# Minibinder variants against a YlmC/YmxH family sporulation protein

The target was a YlmC/YmxH family sporulation protein from Bacillota.

Target sequence: MFKLSEIREKEIININNGERIGYADDFELNLEEGCIDGIVIGGMGKVLGLFGKNTETIIPWSDIVRIGTDIILVNYKGQLLE

Starting binder: SPKYTLRIAGLKTEQEAERALRRVAEIAKATGAISLEKFKNIIYIVYNLLFPGPPLTPEEVDRKAEELLQ

Backbone model:
């Protein structure tokens, strides 16, 4: 079991398109279900060059494919709308 | 349906972990939306995933839940 303090140090790579997403900024807890909903990444839009948009990305916890020593592989297929 | 969520970047001390859990306890008391079972799951997540100290046993989670909900 990996601690979240260790997970924040790992680079997230999207196997869906081969891109480096970056590092976790926050984790979102679902209080009603008592679980982790996902990884919050701010500034992904700045990395992609998107101006004038709220570019926060939430990667669902279920999209995690593998957690390695240095990287986290995710299969993330799009942007989340709120 | 309404969502009750909490975002946590990381916890370095037990005081920070307890502060986060007291916020959840207040939401649970105020809303009734978080069952005792789910609150215990959140305690487990905070201490075993978010806080770098040793993990809590199920008995320690139960005791922590009693302490926080008084």
């Amino acid at each position: 079991m990996f601690k979240l303090s260790e997970i924040r140090e790992k680079e997230i790579i999207n196997i869906n398109n081969g891109e480096r997403i970056g590092y976790a900024d926050d984790f979102e807890l679902n209080l009603e279900e008592g679980c982790i909903d996902g990884i919050v990444i701010g500034g992904m839009g700045k990395v992609l060059g998107l101006f004038g948009k709220n570019t926060e990305t939430i990667i669902p916890w279920s999209d995690i494919v593998r957690i390695g020593t240095d990287i986290i592989l995710v299969n993330y297929k799009g942007q989340l709308l709120e | 349906s309404p969502k009750y969520t909490l975002r946590i970047a990381g916890l370095k001390t037990e005081q920070e972990a307890e502060r986060a859990l007291r916020r959840v306890a207040e939401i649970a008391k105020a809303t009734g939306a978080i069952s005792l079972e789910k609150f215990k799951n959140i305690i487990y997540i905070v201490y075993n995933l978010l806080f770098p100290g040793p993990p809590l046993t199920p008995e320690e989670v139960d005791r922590k839940a009693e302490e926080l909900l008084q």

All structures and binding outcomes described here were predicted by computation, and none was measured.

## The binder's strand and the loops

The first variant combined Y4F and P52D. Binder Tyr4 had rested against target Leu31 and Glu32, sharing a backbone hydrogen bond with Leu31, while Pro52 grazed target Lys3 and Ser5. By the model, binding was about as likely as before, and the starting design was retained. Phe4 kept the same contacts, suggesting that they did not need the hydroxyl, and Asp52 hydrogen-bonded to target Ser5.

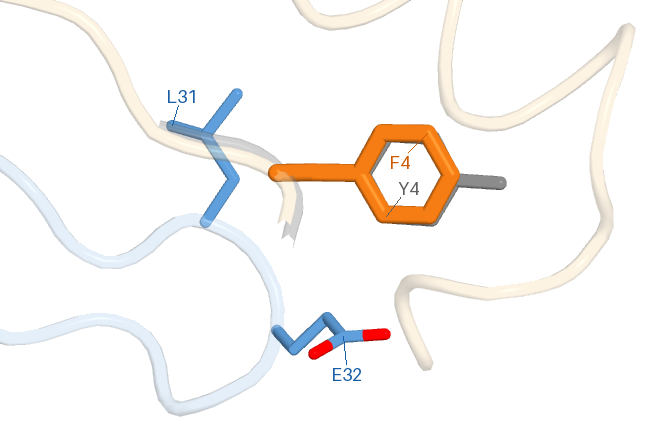
Y4F is shown with the old side chain in gray, the new one in orange, and target Leu31 and Glu32 in blue. Here and below, any dashes link polar atoms that lie close in one sampled model; the discussion ignores those that don't recur across predictions.

R7E and L50A came next. On the binder's strand, Arg7 had formed salt bridges with target Glu28 and Glu56 and touched Val40; in its second helix, Leu50 had contacted target Leu4 and Leu29. The model rated this variant more likely to bind, making it the best design so far. Glu7 lost the salt bridges but made a backbone hydrogen bond with target Asp26, Ala50 scarcely reached Leu4, and binder Tyr4 switched its backbone pairing from target Leu31 to Leu29. This comparison alone could not assign the gain to either change.

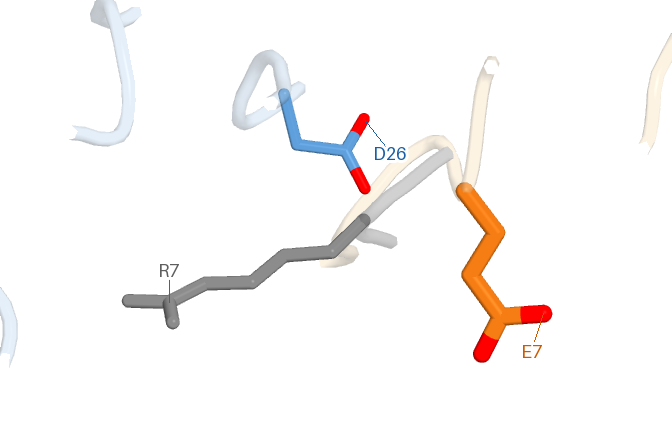
R7E is shown near target Asp26, with the old binder overlaid on the new pose.

E7N and P52W replaced the glutamate bonded to target Asp26 and a loop proline just within reach of target Lys3. Predicted binding became less likely, and both were dropped. The binder shifted, with Asn7 lying against Asp26 and Trp52 finding no stable partner. Either change could have caused the shift.

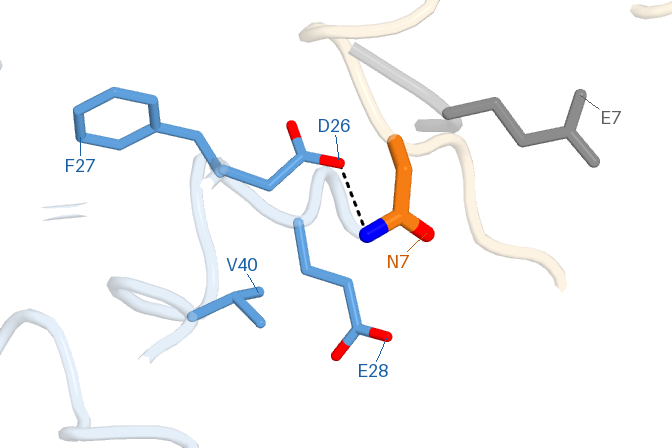
E7N is shown with target Asp26, Phe27, Glu28 and Val40, with the old binder overlaid on the new pose.

L6F and I8M altered two hydrophobic binder residues. Leu6 had lain against target Phe27 and paired with its backbone, while Ile8, just past the strand, had touched target Leu4, Arg8, Asp26 and Phe27. This variant was far less likely to bind, by the model, and was discarded. Phe6 contacted target Leu29 and Leu31 instead of Phe27, and Met8 gained Leu29 but lost Arg8. The bulky ring, the more flexible methionine or both may have disturbed the fit along the target's strand.

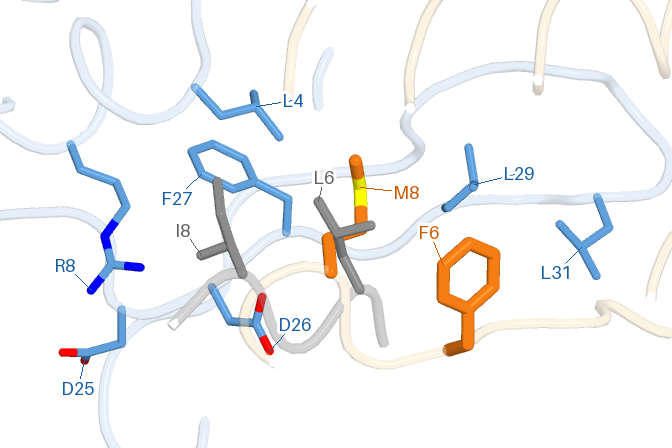
L6F and I8M are shown among target Leu4, Arg8, Asp26, Phe27, Leu29 and Leu31.

## The second helix and the loop after the strand

N48S shortened a binder helix residue that had made a backbone hydrogen bond with target Lys3. The model judged binding less likely, so Asn48 stayed. Ser48 held no lasting contact, suggesting that asparagine better supported the approach to the target's N-terminus.

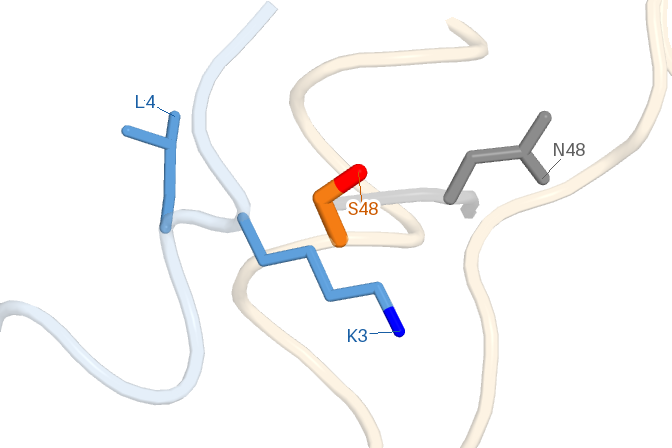
N48S is shown beside target Lys3 and Leu4.

Another variant paired N48Q, at the same Lys3 contact, with I42L, where binder Ile42 had touched target Leu29, Leu31 and Gly34. The modelled likelihood of binding fell sharply, and neither change was kept. Leu42 retained those partners, whereas Gln48 traded the Lys3 bond for contact with target Leu4. Binder Leu6, Glu7 and Ile8 also lost contacts, so the disturbance may have spread beyond the helix.

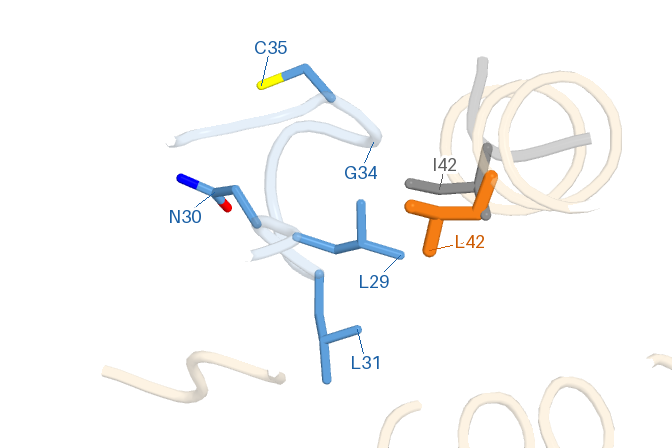
I42L is shown with target Leu29, Leu31, Gly34 and Cys35.

A9I and Y44H changed binder residues that had only brushed target Arg8 and Met1, respectively. The pair was set aside as much less likely to bind in the model. Ile9 pressed against target Arg8 and Phe27, His44 had no steady partner, and binder Glu7 came close to target Asp26. Crowding in the loop and repulsion between those acids were plausible causes, although a cost from Y44H could not be excluded.

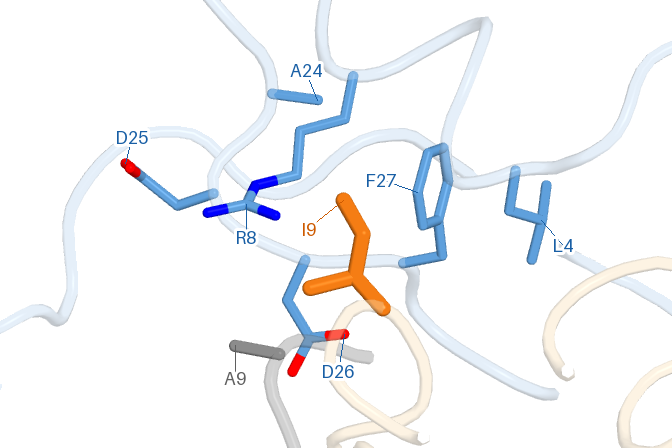
A9I is shown near target Arg8, Asp26 and Phe27, with the old binder overlaid on the new pose.

## The strand and its flanks

K3R and I8V flanked the binder's strand. Lys3 had lightly touched target Glu28 and Leu29, and Ile8 had sat against target Leu4, Arg8, Asp26 and Phe27. Binding was predicted to be less likely, leaving the best design so far unchanged. Arg3 made no stable contact, while Val8 touched Phe27 and Leu29 but no longer reached Leu4 or Arg8. As with methionine, the replacement may have fitted this site less well than isoleucine, though neither was tested alone.

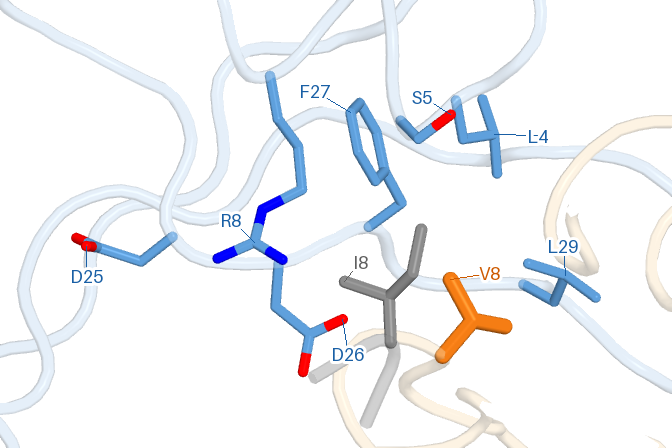
I8V is shown among target Leu4, Arg8, Asp26, Phe27 and Leu29.

E7R returned arginine to the binder position where glutamate had made a backbone hydrogen bond with target Asp26. By the model, this variant was more likely to bind, and it became the best design so far. Arg7 lay across target Asp26, Glu28 and Val40 and restored the salt bridges to Glu28 and Glu56, while binder Tyr4 paired with Leu31 again. A long, positive side chain probably suited this acidic patch. The design now differed from the start only by L50A, which identified that change as the source of the earlier gain, perhaps through relief of crowding near target Leu4.

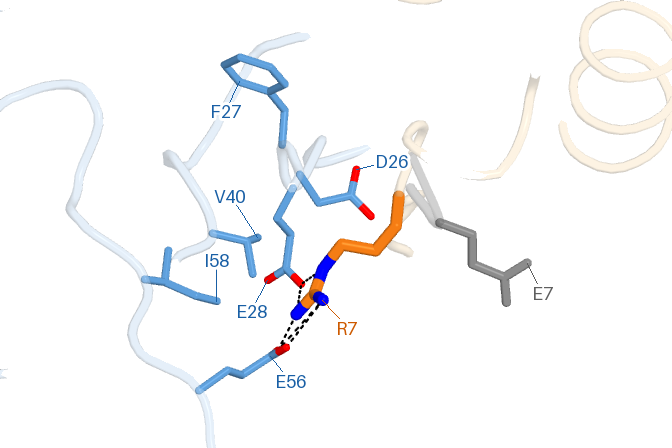
E7R is shown with target Asp26, Glu28, Val40 and Glu56, with the old binder overlaid on the new pose.

## The second helix and the outer loops

P54W placed a large ring at a binder loop position that had no regular contact with the target. It made little difference to the predicted chance of binding and was not adopted. Trp54 also stayed clear of the target, presumably too distant to matter.

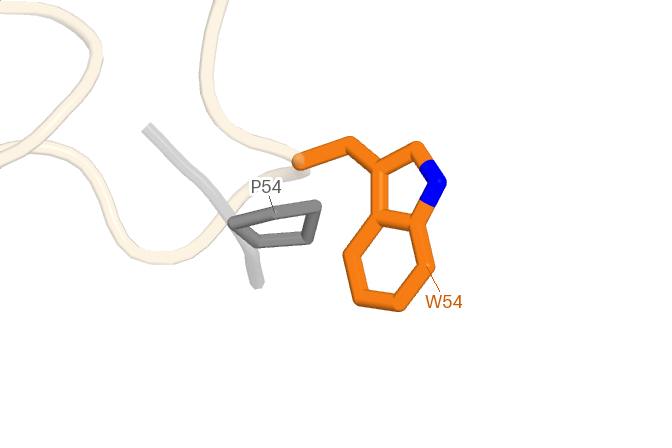
P54W is shown with the old binder overlaid on the new pose and no target residue near enough to draw.

I45Y enlarged a binder helix residue nestled against target Leu29, Cys35 and Ile36. The model found binding about equally likely, and Ile45 remained. Tyr45 kept those partners and added target Met1, and binder Lys3 formed a salt bridge with target Asp37. The site apparently had room for a ring, but the extra contacts brought no clear benefit.

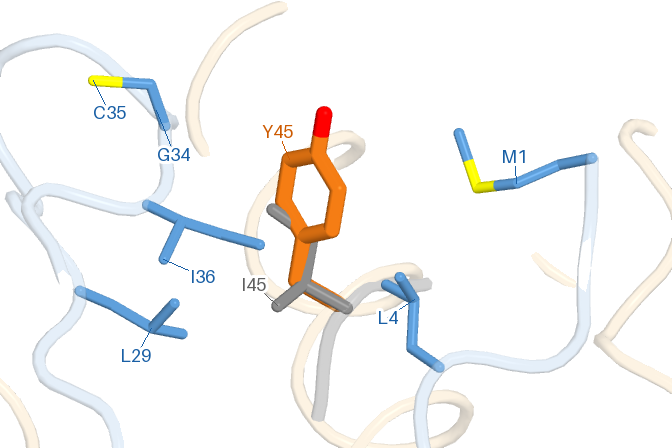
I45Y is shown with target Met1, Leu29, Cys35 and Ile36.

One helical turn along, L49T replaced a leucine that had leaned on target Leu4. The computed likelihood of binding held roughly steady, and the change was not carried forward. Thr49 touched target Met1 and Leu4 and made a backbone-to-backbone hydrogen bond with Leu4, which may have offset its smaller hydrophobic surface.

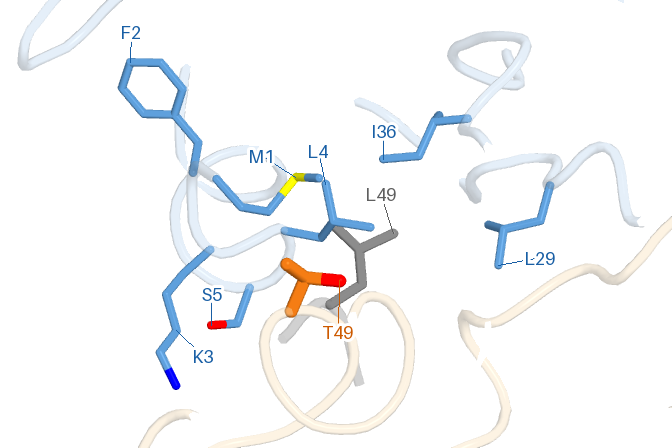
L49T is shown near target Met1, Lys3, Leu4 and Ile36.

K3N removed the charge from binder Lys3, which had only skimmed target Glu32. This variant was less likely to bind, according to the model, so lysine was kept. Asn3 had no persistent contact. Such sparse contacts explained little, and charge alone was an uncertain explanation because the variant containing K3R had also fared worse.

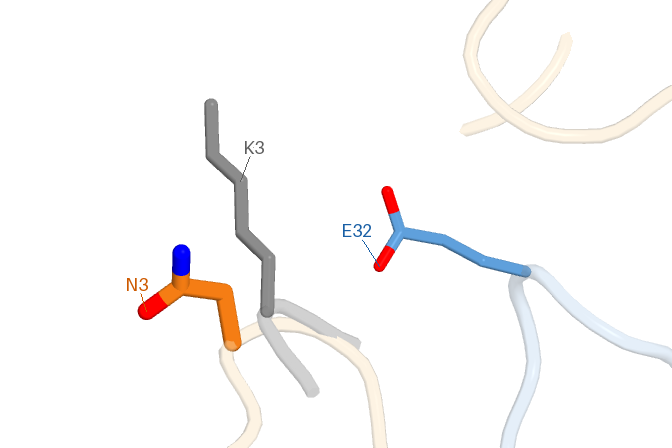
K3N is shown beside target Glu32.

A33L and N48I changed binder residues that, in the best design so far, had only marginal contact with target Glu32 and Lys3, respectively. The model gave the pair a lower chance of binding, and it was dropped. Leu33 settled against Glu32, while Ile48 merely grazed target Lys3 and Leu4. Every variant lacking Asn48 had lost ground, suggesting a preference for asparagine, although placing leucine beside an acid may also have been costly.

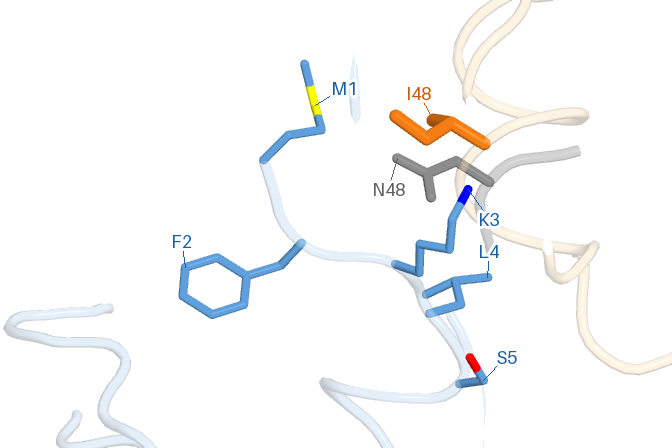
N48I is shown with target Met1, Phe2, Lys3, Leu4 and Ser5.

## The hydrophobic surface around target Leu29 and Leu31

I42V and I45L were made together in the second helix. Binder Ile42 had contacted target Leu29, Leu31 and Gly34, and Ile45 had contacted Leu29, Cys35 and Ile36. Binding became more likely in the model, and this variant took over as the best design so far. Val42 kept only Leu31, Leu45 added target Met1 to its partners, and binder Leu49 exchanged packing against target Leu4 for Ile36. The helix may have seated better, but the contributions of the two changes were not separated.

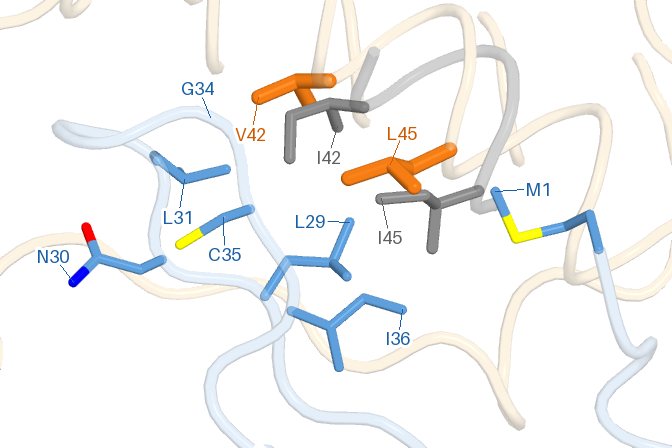
I42V and I45L are shown with target Met1, Leu29, Leu31, Gly34, Cys35 and Ile36.

L6V shortened the binder strand residue that had paired with the backbone of target Leu29 and rested on Leu31. The model rated the variant far less likely to bind, and Leu6 was retained. Val6 preserved both interactions and also packed against Leu29, but binder Ile8 lost target Leu4, and Leu45 and Leu49 lost target Met1. Together with the variant containing L6F, this suggested that leucine's particular size and shape helped position the strand and helix.

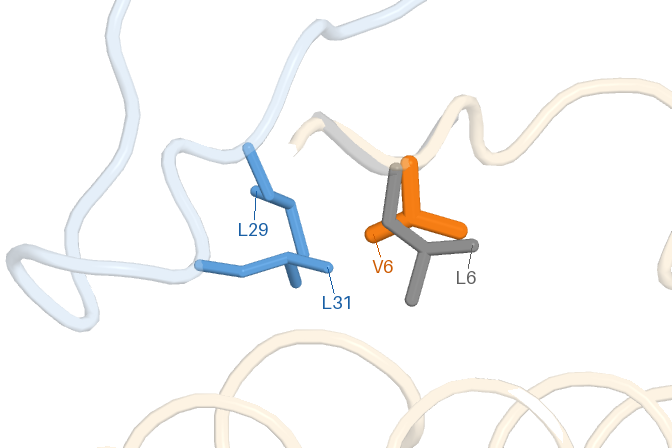
L6V is shown beside target Leu29 and Leu31.

## The whole interface

The best design overall carried I42V, I45L and L50A. By the model, it was far more likely to bind than the start, and its interface was predicted with confidence.

Final binder: SPKYTLRIAGLKTEQEAERALRRVAEIAKATGAISLEKFKNVIYLVYNLAFPGPPLTPEEVDRKAEELLQ

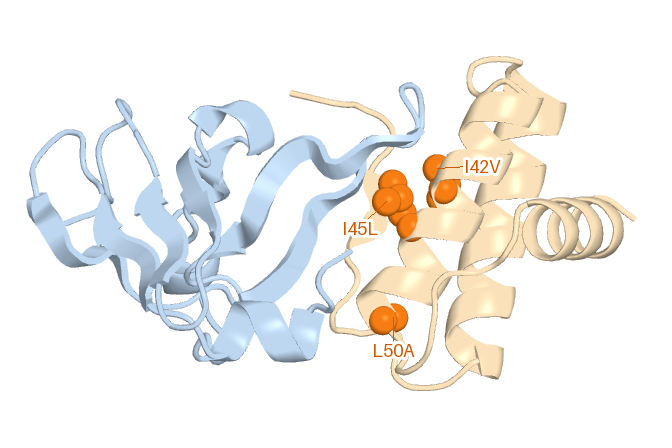
The final complex is shown with the target in pale blue, the binder in pale orange, and side chains that differ from the start as orange spheres.

The predictions favored a binder whose Tyr4, Leu6 and Ile8 paired with the backbone of target Leu31, Leu29 and Phe27. Along this stretch, they preferred leucine at position 6, arginine at 7 facing target Glu28 and Glu56, and probably isoleucine at 8. In the binder's second helix, they favored Val42 and Leu45 together against the target's hydrophobic surface, Asn48 near target Lys3, and a small alanine at 50. Tyrosine at 45, threonine at 49 and tryptophan at 54 were tolerated without benefit.

The predictions argued against shortening binder Leu6, placing an acid at position 7, or replacing Asn48 or Lys3. Evidence from paired changes also cautioned against added bulk at binder positions 6 and 9.